Engineer: What is the target, and where does the binder sit?

Analyst: It is a TusA family sulfurtransferase from an unclassified Frankia, possibly one domain of the protein. The site is mostly helical, with exposed hydrophobic side chains bordered by charged ones.

Engineer: The target sequence is: MTPSDAGTSAADHSGHDDRAAGHTDHTGHGAAWDGSQLTVDARGHRCPLPVIELARRIREVDVNADLQLWADDPAAAYDIPAWCRMRANTLVATRELASGGTAYLVRRCS

The starting antibody Fv is: VH: QVQLQQPGTELVNPGASLKMSCKTSGYTFTDSYLHWVKQTPGQGLEWIGAIAPAKGKTSYSQKFKGKATLTTDTSSSTAYMQLSSLTSEDSAVYYCARWEFFSFGYWGQGTSVTVSS VL: QIVLTQSPSSLAVSVGEKVTLSCKSSQSLYYEEMDQNFLAWYQQKSGRSPKLLLHWASNRHSGVPDRFTGSGSGTDFTLTISSVKAEDLAVYYCQQSYNGDHTFGGGTKLEIK

The predicted pose of the binder on its target:
């Protein structure tokens, strides 16, 4: 498993559809990707809690839409890909967060 | 091959502190928590705590708070556990283990600690 | 904390016999979100470290023979050895990963007659 790509989105946007904009979450920082339907901050939680929250919240996004999960438990780097394979969802990308931890972009496929 | 190497034995005096090592190889050290587990004949296996290697974030079993201190050295891919104020009740085998598969996927050989009385 | 109770504490069987080992949890280890039970089984031979056999109650770790199977859900779990070999002499432990305060069962010692 490769580590997340280094990068940040500075884009700032209020819209939804077809917009390439970062959204402020409850931490006050912009999301790593502009196009996800949902951003879930699971930093500070140890395994298995980040992957449990992913599994719970993926039901809230549309099929073929993306959820971003933020986690700083290093086990998430193994657990999230394993869960995605088990549920036939796609881990699209990872990115290191400037504020610490990793963002995992997950596409709901069913 | 994932390997977690621990020293085989430590003989220590009551009241002393002991810092034991867990040297890892065969994987990227910062990719998972390292856990520590105590084993005694009468009490079986007890989880001590875990450390996230890159940032040093720790979590401890309530029983071992104040007894165990977990650290890492990322430049040598080595985790450490220090046990303080040793008594005969600290005589045990201590394992480090790598978290994987939602479980303790890989274990060191264990360090047998004897606190002389 | 979650208490795991293993039974029997020990047993002795002949090579070729079927063995079932029980692990009961004081609370459910099932996460509906994952459709998985967060229980692992380990084998520990004398003088050796534990070795992972199964995770998620029934998922066999790489290299573990298929005579080892896990079953159960919620609070009641079973490790089955379908045809015991002499090399299966060990203590078997269950362990929960449902929460951050990981706990182990007391173990079952399997002896070969």
């Amino acid at each position: 498993m490769t580590p997340s790509d280094a990068g940040t989105s500075a884009a700032d946007h209020s819209g939804h559809d077809d917009r390439a904009a970062g959204h402020t979450d409850h931490t006050g920082h912009g999301a790593a990707w502009d196009g996800s339907q949902l951003t879930v901050d699971a930093r500070g939680h140890r395994c298995p809690l980040p992957v449990i929250e992913l599994a719970r919240r993926i039901r809230e996004v549309d099929v073929n839409a993306d959820l971003q999960l933020w986690a700083d438990d290093p086990a998430a780097a193994y657990d999230i890909p394993a869960w995605c394979r088990m549920r036939a969802n796609t881990l699209v990308a990872t990115r290191e967060l400037a504020s610490g931890g990793t963002a995992y972009l997950v596409r709901r496929c069913s | 091959q994932v390997q977690l190497q621990q020293p085989g034995t430590e003989l220590v005096n009551p009241g002393a502190s002991l810092k034991m090592s867990c040297k890892t190889s065969g994987y990227t050290f910062t990719d998972s928590y390292l856990h520590w587990v105590k084993q005694t004949p009468g009490q079986g296996l007890e989880w001590i705590g875990a450390i996230a290697p890159a940032k040093g974030k720790t979590s401890y079993s309530q029983k071992f708070k104040g007894k165990a201190t977990l650290t890492t050295d990322t430049s040598s891919s080595t985790a450490y556990m220090q046990l303080s104020s040793l008594t005969s009740e600290d005589s045990a085998v201590y394992y480090c283990a790598r978290w994987e598969f939602f479980s303790f996927g890989y274990w060191g050989q264990g360090t047998s600690v004897t606190v002389s009385s | 904390q979650i208490v795991l109770t293993q039974s029997p504490s020990s047993l002795a069987v002949s090579v070729g016999e079927k063995v079932t080992l029980s692990c009961k949890s004081s609370q459910s280890l099932y996460y509906e979100e994952m459709d998985q039970n967060f229980l692992a089984w380990y084998q520990q031979k004398s003088g050796r470290s534990p070795k992972l056999l199964l995770h998620w109650a029934s998922n066999r770790h790489s290299g573990v023979p298929d005579r080892f199977t896990g079953s159960g859900s919620g609070t009641d779990f079973t490790l089955t050895i379908s045809s015991v070999k002499a090399e299966d002499l060990a203590v078997y432990y269950c362990q929960q990963s449902y929460n951050g305060d990981h706990t182990f069962g007391g173990g079952t010692k399997l002896e070969i007659k």

Analyst: Numbering is sequential along each chain. The structures and binding effects are all model predictions, so experiments might show something different.

Engineer: Heavy-chain Arg98 in CDR-H3 rests against target Tyr78. Up, down or flat: how does Arg98→Ile affect binding?

Analyst: Down sharply, by prediction. The variant has no reliable pose. Isoleucine is shorter, branched and uncharged, so it may neither reach the ring nor support the loop as arginine does.

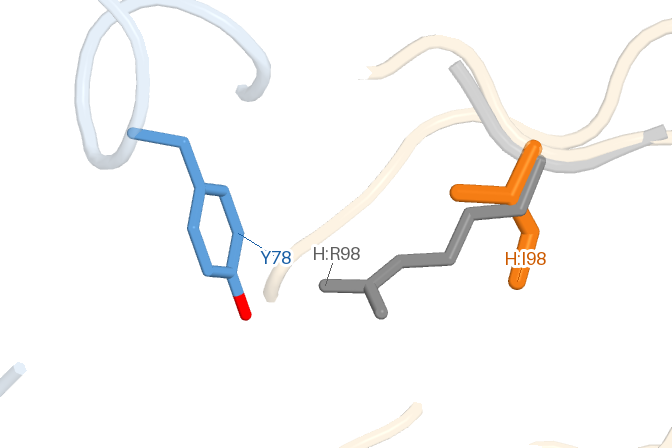
Heavy-chain Arg98→Ile overlaid on the parent's pose near target Tyr78, with the old side chain gray, the new one orange and target residues blue. Each close-up shows one of several predicted models, with close polar atoms joined by dashes; a bond that most other predictions lack is treated as absent in the text.

Engineer: Heavy-chain Phe101 in CDR-H3 and light-chain Gln36 in CDR-L1 have no stable target contacts. Any benefit from Phe101→Asp together with Gln36→Lys?

Analyst: Yes, a large predicted benefit, and this becomes the parent. Asp101 forms a salt bridge with target Arg85, while Lys36 grazes target Met86. Elsewhere, heavy-chain Lys55 meets target Glu96, light-chain Glu32 pairs with target Arg59, and light-chain Met34 reaches target Met86. Charge pairing plausibly helps, but neither mutation can be credited alone.

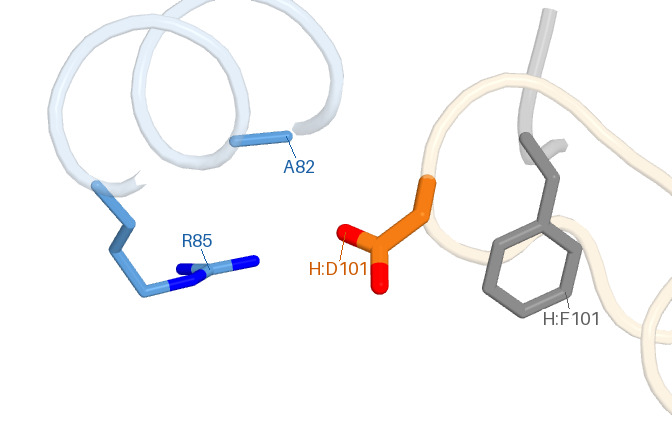
Heavy-chain Phe101→Asp with target Ala82 and Arg85.

Engineer: Light-chain His61, by CDR-L2, has no lasting contact with the target. Does His61→Ala help, hurt or do nothing?

Analyst: It helps in the prediction and is carried forward. Ala61 also stays off the target. Heavy-chain Phe102 gains target Ala82, while light-chain Glu32 loses its bridge to target Arg59. The effect is presumably indirect.

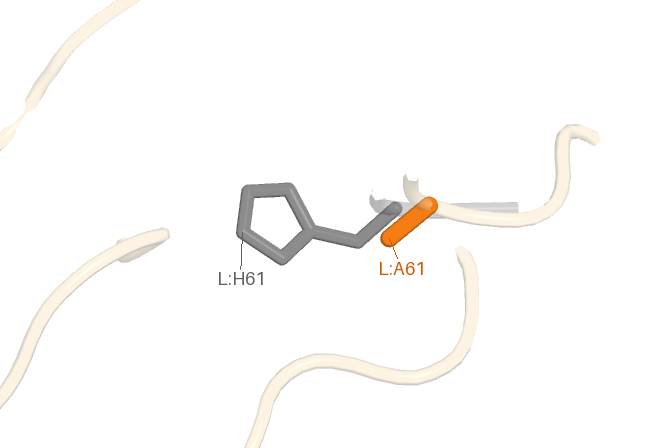
Light-chain His61→Ala, with no target residue close enough to draw.

Engineer: Light-chain Gly100 in CDR-L3 hydrogen-bonds to target Arg46 through its backbone. Would binding be better or worse after Gly100→Ser?

Analyst: Much worse, the model says, so glycine stays. Serine hydrogen-bonds to and packs against both target Arg46 and Cys47, and light-chain Glu33 gains target Ala55, but heavy-chain Phe102 loses target Ala82. The added contacts don't explain the drop. The loop may need a backbone shape that favors glycine.

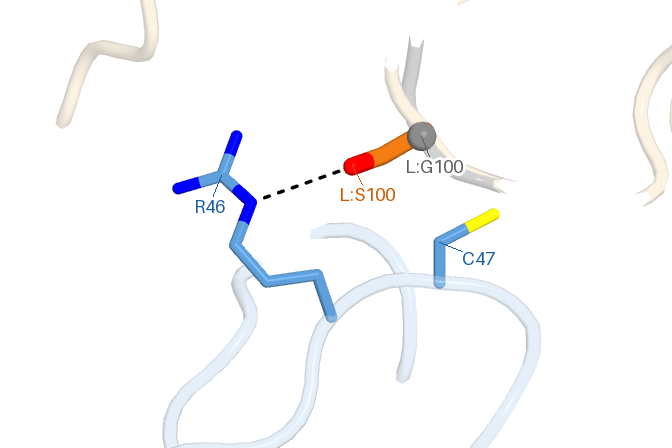
Light-chain Gly100→Ser by target Arg46 and Cys47, with the parent overlaid on the variant's pose.

Engineer: Heavy-chain Tyr33 in CDR-H1 lies against target Pro74, Ala75 and Tyr78. Is binding gained or reduced with Tyr33→Asn?

Analyst: Predicted binding is greatly reduced. Asparagine keeps only Tyr78. Heavy-chain Ser59 gains a hydrogen bond to target Arg46, but the Arg85 bridge and the Ala82 contact go. A small amide probably cannot cover this patch as a broad ring does.

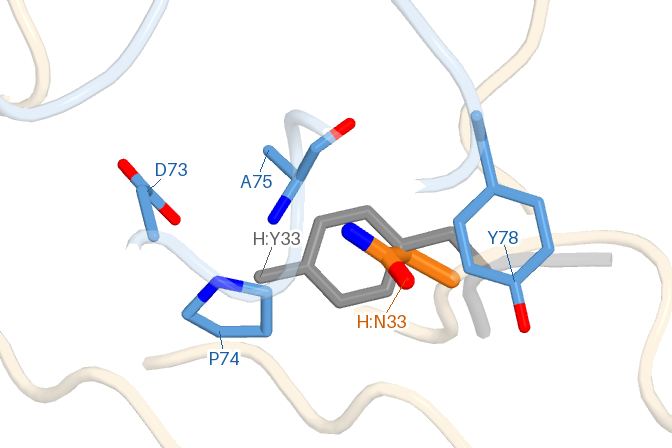
Heavy-chain Tyr33→Asn with target Asp73, Pro74, Ala75 and Tyr78.

Engineer: Heavy-chain Lys55 in CDR-H2 packs against target Glu96 and forms a salt bridge with it. If I introduce Lys55→Tyr, does binding go down?

Analyst: Yes, it is expected to drop steeply, and no dependable pose emerges. The likely cost is trading a flexible, positive partner for the glutamate for a stiff, neutral ring.

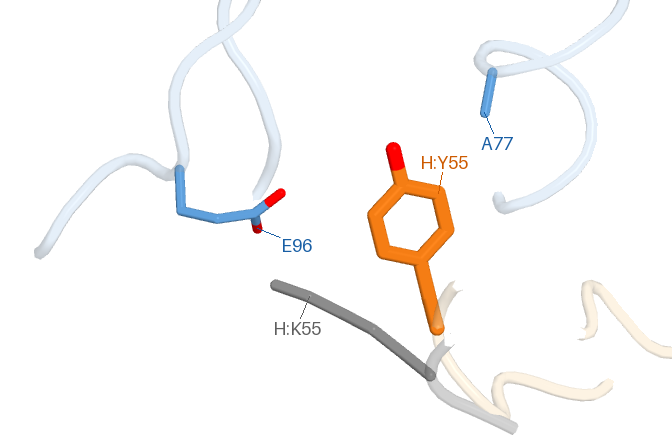
Heavy-chain Lys55→Tyr overlaid on the parent's pose near target Ala77 and Glu96.

Engineer: Heavy-chain Ser32 in CDR-H1 just brushes target Tyr78. Up, down or flat for Ser32→Asn?

Analyst: Far down, as modelled. Asparagine brushes Tyr78 too, while heavy-chain Phe102 loses target Ala82. That hardly accounts for so large a fall, though there may be room here only for a small side chain.

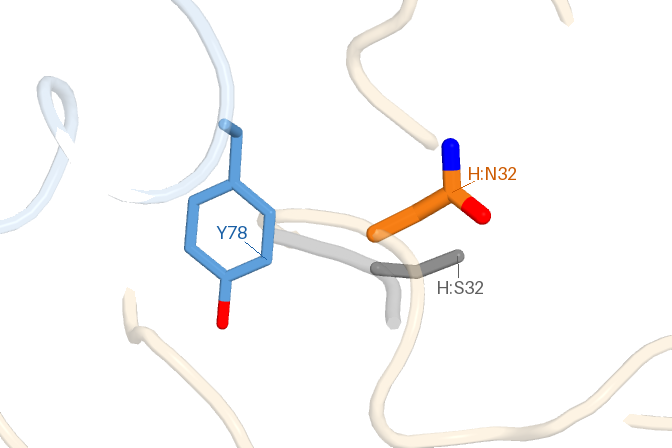
Heavy-chain Ser32→Asn beside target Tyr78.

Engineer: Heavy-chain Lys57 in CDR-H2 leans on target Pro74, and light-chain Lys36 grazes target Met86. Any benefit from Lys57→Tyr with Lys36→Val?

Analyst: None. The pair is a serious predicted liability. Neither new residue holds a target contact, the binder shifts position, and light-chain Asp101 loses its salt bridge to target Arg46. Either mutation could be behind the shift.

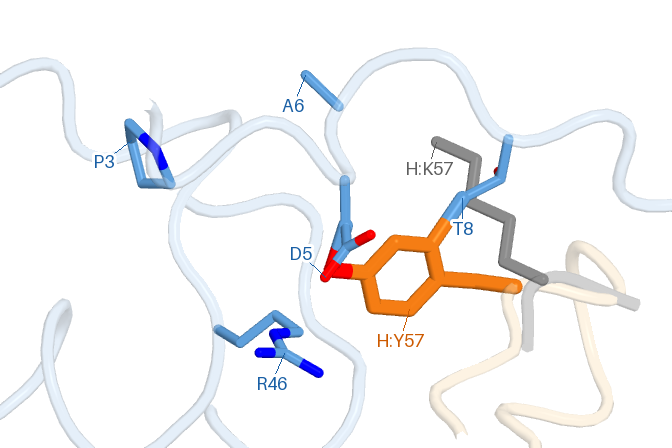
Heavy-chain Lys57→Tyr with target Pro3, Asp5, Ala6, Thr8 and Arg46, the parent overlaid on the variant's pose.

Engineer: Heavy-chain Ser32 skims target Tyr78, and light-chain Tyr98 in CDR-L3 skims target Pro48. Rate Ser32→Asp plus Tyr98→Leu: helps, hurts or neutral?

Analyst: It hurts badly in the prediction, leaving the pose uncertain. Aspartate is about the size of asparagine, which fares poorly at that position, so it is a suspect. The leucine's share is unknown.

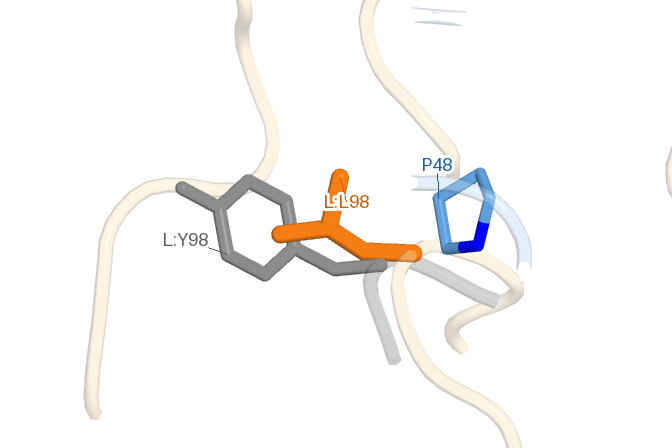
Light-chain Tyr98→Leu overlaid on the parent's pose near target Pro48.

Engineer: Heavy-chain Ala52 in CDR-H2 sits against target Tyr78, and light-chain Asp101 in CDR-L3 bridges to target Arg46. Better or worse after Ala52→Pro and Asp101→Ser?

Analyst: Far worse, by prediction, with no trustworthy pose. Proline could distort its loop, and serine lacks the charge for the salt bridge. Either might be enough.

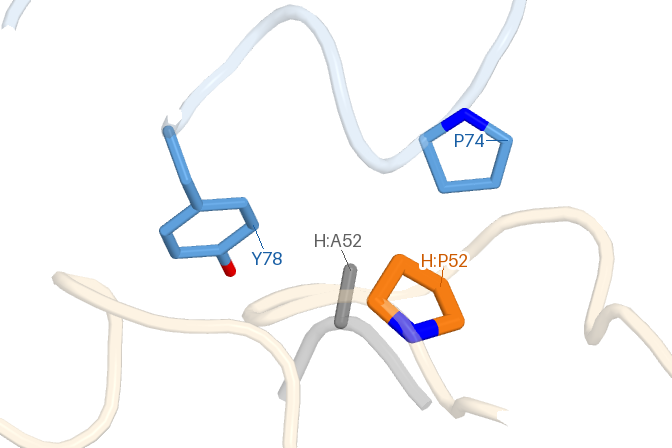
Heavy-chain Ala52→Pro overlaid on the parent's pose near target Pro74 and Tyr78.

Engineer: Heavy-chain Asp31 in CDR-H1 has a glancing contact with target Tyr78. Is binding gained or reduced with Asp31→Trp?

Analyst: Neither. Computed binding is about the same, so the parent stands. Tryptophan makes the same glancing contact, and heavy-chain Ser59 picks up a hydrogen bond to target Arg46. This position probably faces mostly solvent, where a big ring adds little.

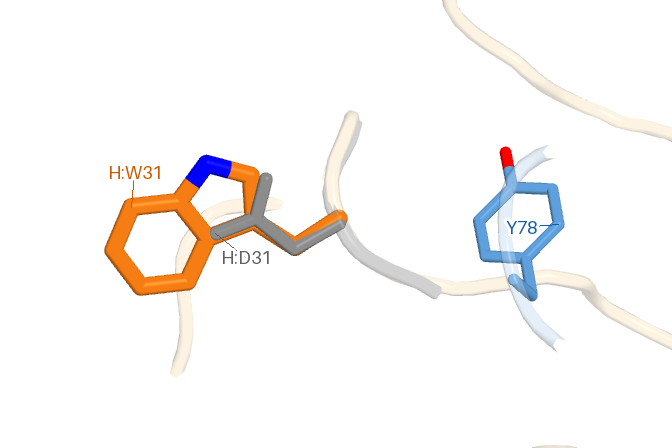
Heavy-chain Asp31→Trp beside target Tyr78.

Engineer: Light-chain Tyr31 in CDR-L1 covers target Pro48, Leu49 and Ile52. If I introduce Tyr31→Thr, does binding go down?

Analyst: Yes, predicted binding falls a long way. Threonine reaches only Ile52. Heavy-chain Tyr33 also loses target Pro74, and light-chain Met34 loses target Met86. Threonine seems too short to span this hydrophobic patch.

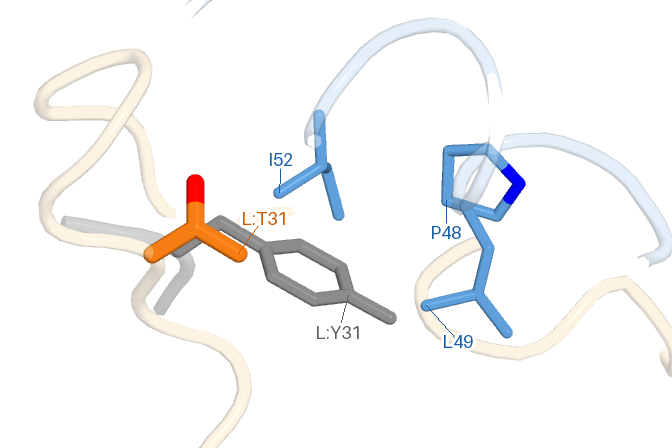
Light-chain Tyr31→Thr with target Pro48, Leu49 and Ile52.

Engineer: Heavy-chain Pro53 in CDR-H2 lightly touches target Tyr78. Up, down or flat for Pro53→Ala?

Analyst: Up, in the prediction, making this the new parent. Alanine touches Tyr78 just as lightly. Heavy-chain Ser59 gains the hydrogen bond to target Arg46, but that also appears in variants that don't improve. Removing proline's backbone constraint may let the loop settle better.

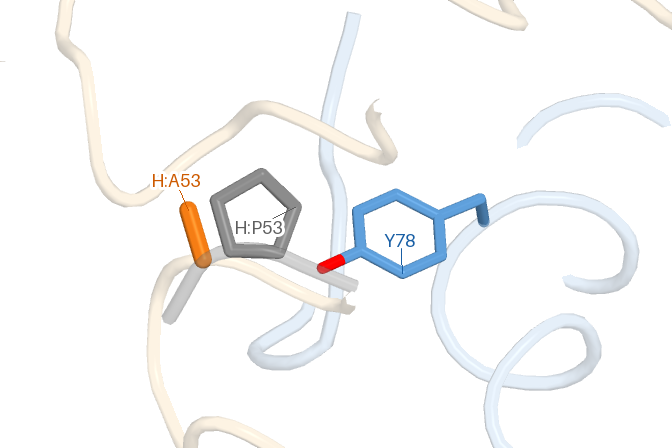
Heavy-chain Pro53→Ala beside target Tyr78.

Engineer: Light-chain Phe38 in CDR-L1 presses on target Pro48 and Ile52. Any benefit from Phe38→Ile?

Analyst: None. It is a major predicted liability. Isoleucine holds neither contact, heavy-chain Phe102 loses target Trp83, and light-chain Met34 loses target Met86. Being hydrophobic is apparently not enough without the ring's reach and flat face.

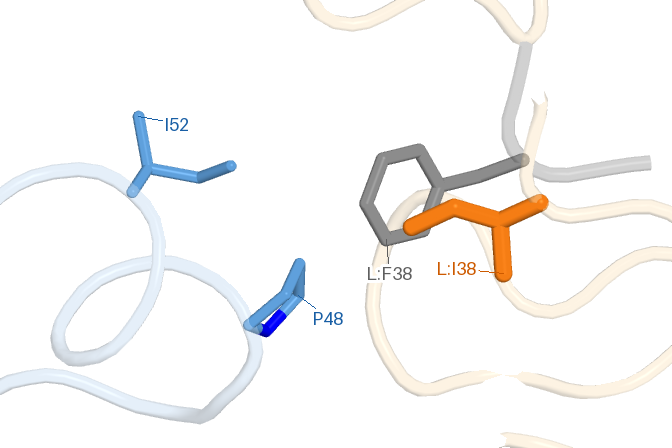
Light-chain Phe38→Ile with target Pro48 and Ile52.

Engineer: Light-chain Tyr31 spans target Pro48, Leu49 and Ile52, while light-chain Ser97 in CDR-L3 grazes Pro48. How do you rate Tyr31→Phe with Ser97→Asp?

Analyst: The pair is predicted to hurt a great deal. Both positions keep their contacts, and heavy-chain Ala53 even adds a backbone hydrogen bond to target Tyr78, so contacts offer no explanation. The missing hydroxyl could matter, as could a charge placed beside a hydrophobic patch.

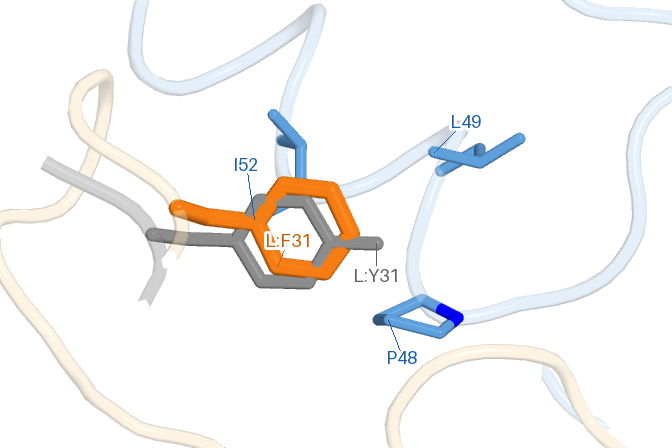
Light-chain Tyr31→Phe with target Pro48, Leu49 and Ile52.

Engineer: Heavy-chain Lys57 rests on target Pro74. Would binding be better or worse after Lys57→Ser?

Analyst: Neither. It is predicted to be similar, and lysine stays. Serine still meets Pro74, and heavy-chain Lys55 adds a hydrogen bond to target Thr102. Length and charge seem dispensable here, although that doesn't show that tyrosine fits.

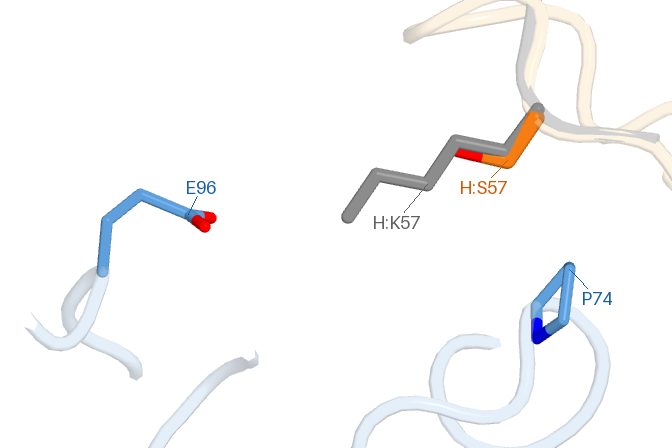
Heavy-chain Lys57→Ser with target Pro74 and Glu96.

Engineer: Light-chain Tyr98 makes only marginal contact with target Pro48. Is binding gained or reduced with Tyr98→Arg?

Analyst: Neither. Modelled binding is essentially unchanged, and the parent is kept. Arginine is just as marginal, while light-chain Met34 trades target Met86 for Val51. The position seems peripheral, which adds suspicion to heavy-chain Ser32→Asp in the earlier pair without clearing the leucine.

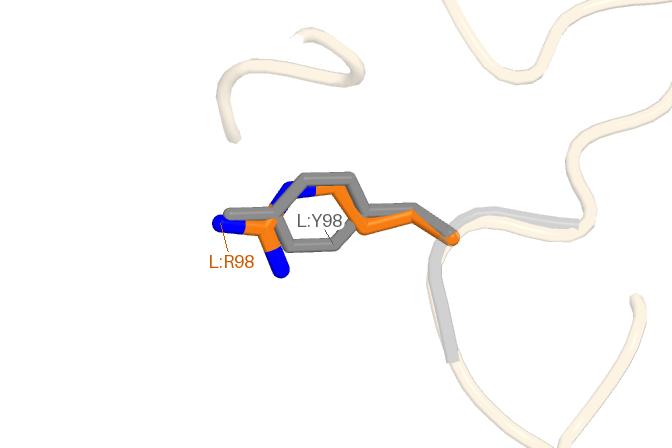
Light-chain Tyr98→Arg, with no target residue near enough to draw.

Engineer: Which design is best overall?

Analyst: The one with heavy-chain Pro53→Ala and Phe101→Asp plus light-chain Gln36→Lys and His61→Ala. Its predicted binding is far better than the start's, and its modelled interface is confident.

Its sequence is: VH: QVQLQQPGTELVNPGASLKMSCKTSGYTFTDSYLHWVKQTPGQGLEWIGAIAAAKGKTSYSQKFKGKATLTTDTSSSTAYMQLSSLTSEDSAVYYCARWEDFSFGYWGQGTSVTVSS VL: QIVLTQSPSSLAVSVGEKVTLSCKSSQSLYYEEMDKNFLAWYQQKSGRSPKLLLHWASNRASGVPDRFTGSGSGTDFTLTISSVKAEDLAVYYCQQSYNGDHTFGGGTKLEIK

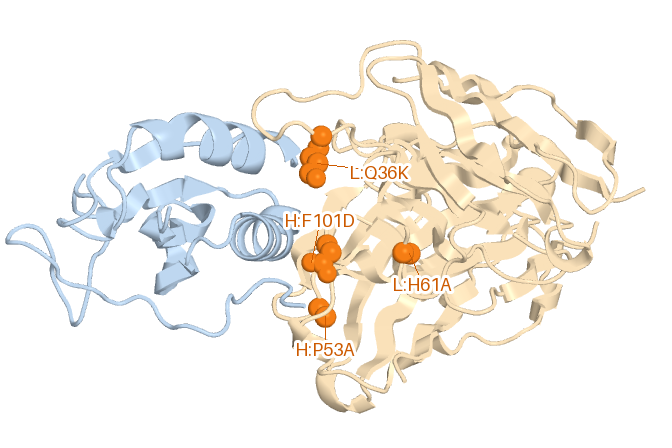
The whole final complex, with the target pale blue, the binder pale orange and side chains that differ from the start as orange spheres.

Engineer: What does this target want from a binder?

Analyst: The predictions favor aromatic rings on its hydrophobic patches: light-chain Tyr31 and Phe38 over target Pro48 and Ile52, and heavy-chain Tyr33 over target Pro74, Ala75 and Tyr78. Heavy-chain Phe102 and light-chain Met34 and Trp56 cover the stretch from target Asp79 to Met86, and heavy-chain Trp99 hydrogen-bonds to Asp79, though no variant tests those four.

Around that core, they favor complementary charges: heavy-chain Lys55 for target Glu96, heavy-chain Asp101 for target Arg85, and light-chain Asp101 for target Arg46. The evidence on both aspartates comes from paired mutations. They also favor keeping heavy-chain Arg98, with small residues at heavy-chain 32 and 53 and light-chain 61, and glycine at light-chain 100. Heavy-chain 31 and 57 and light-chain 98 each tolerate a very different side chain, without predicted gain.

The things to avoid are replacing the core rings with smaller side chains, removing the charge partners, and enlarging heavy-chain Ser32 or light-chain Gly100, even when that adds contacts.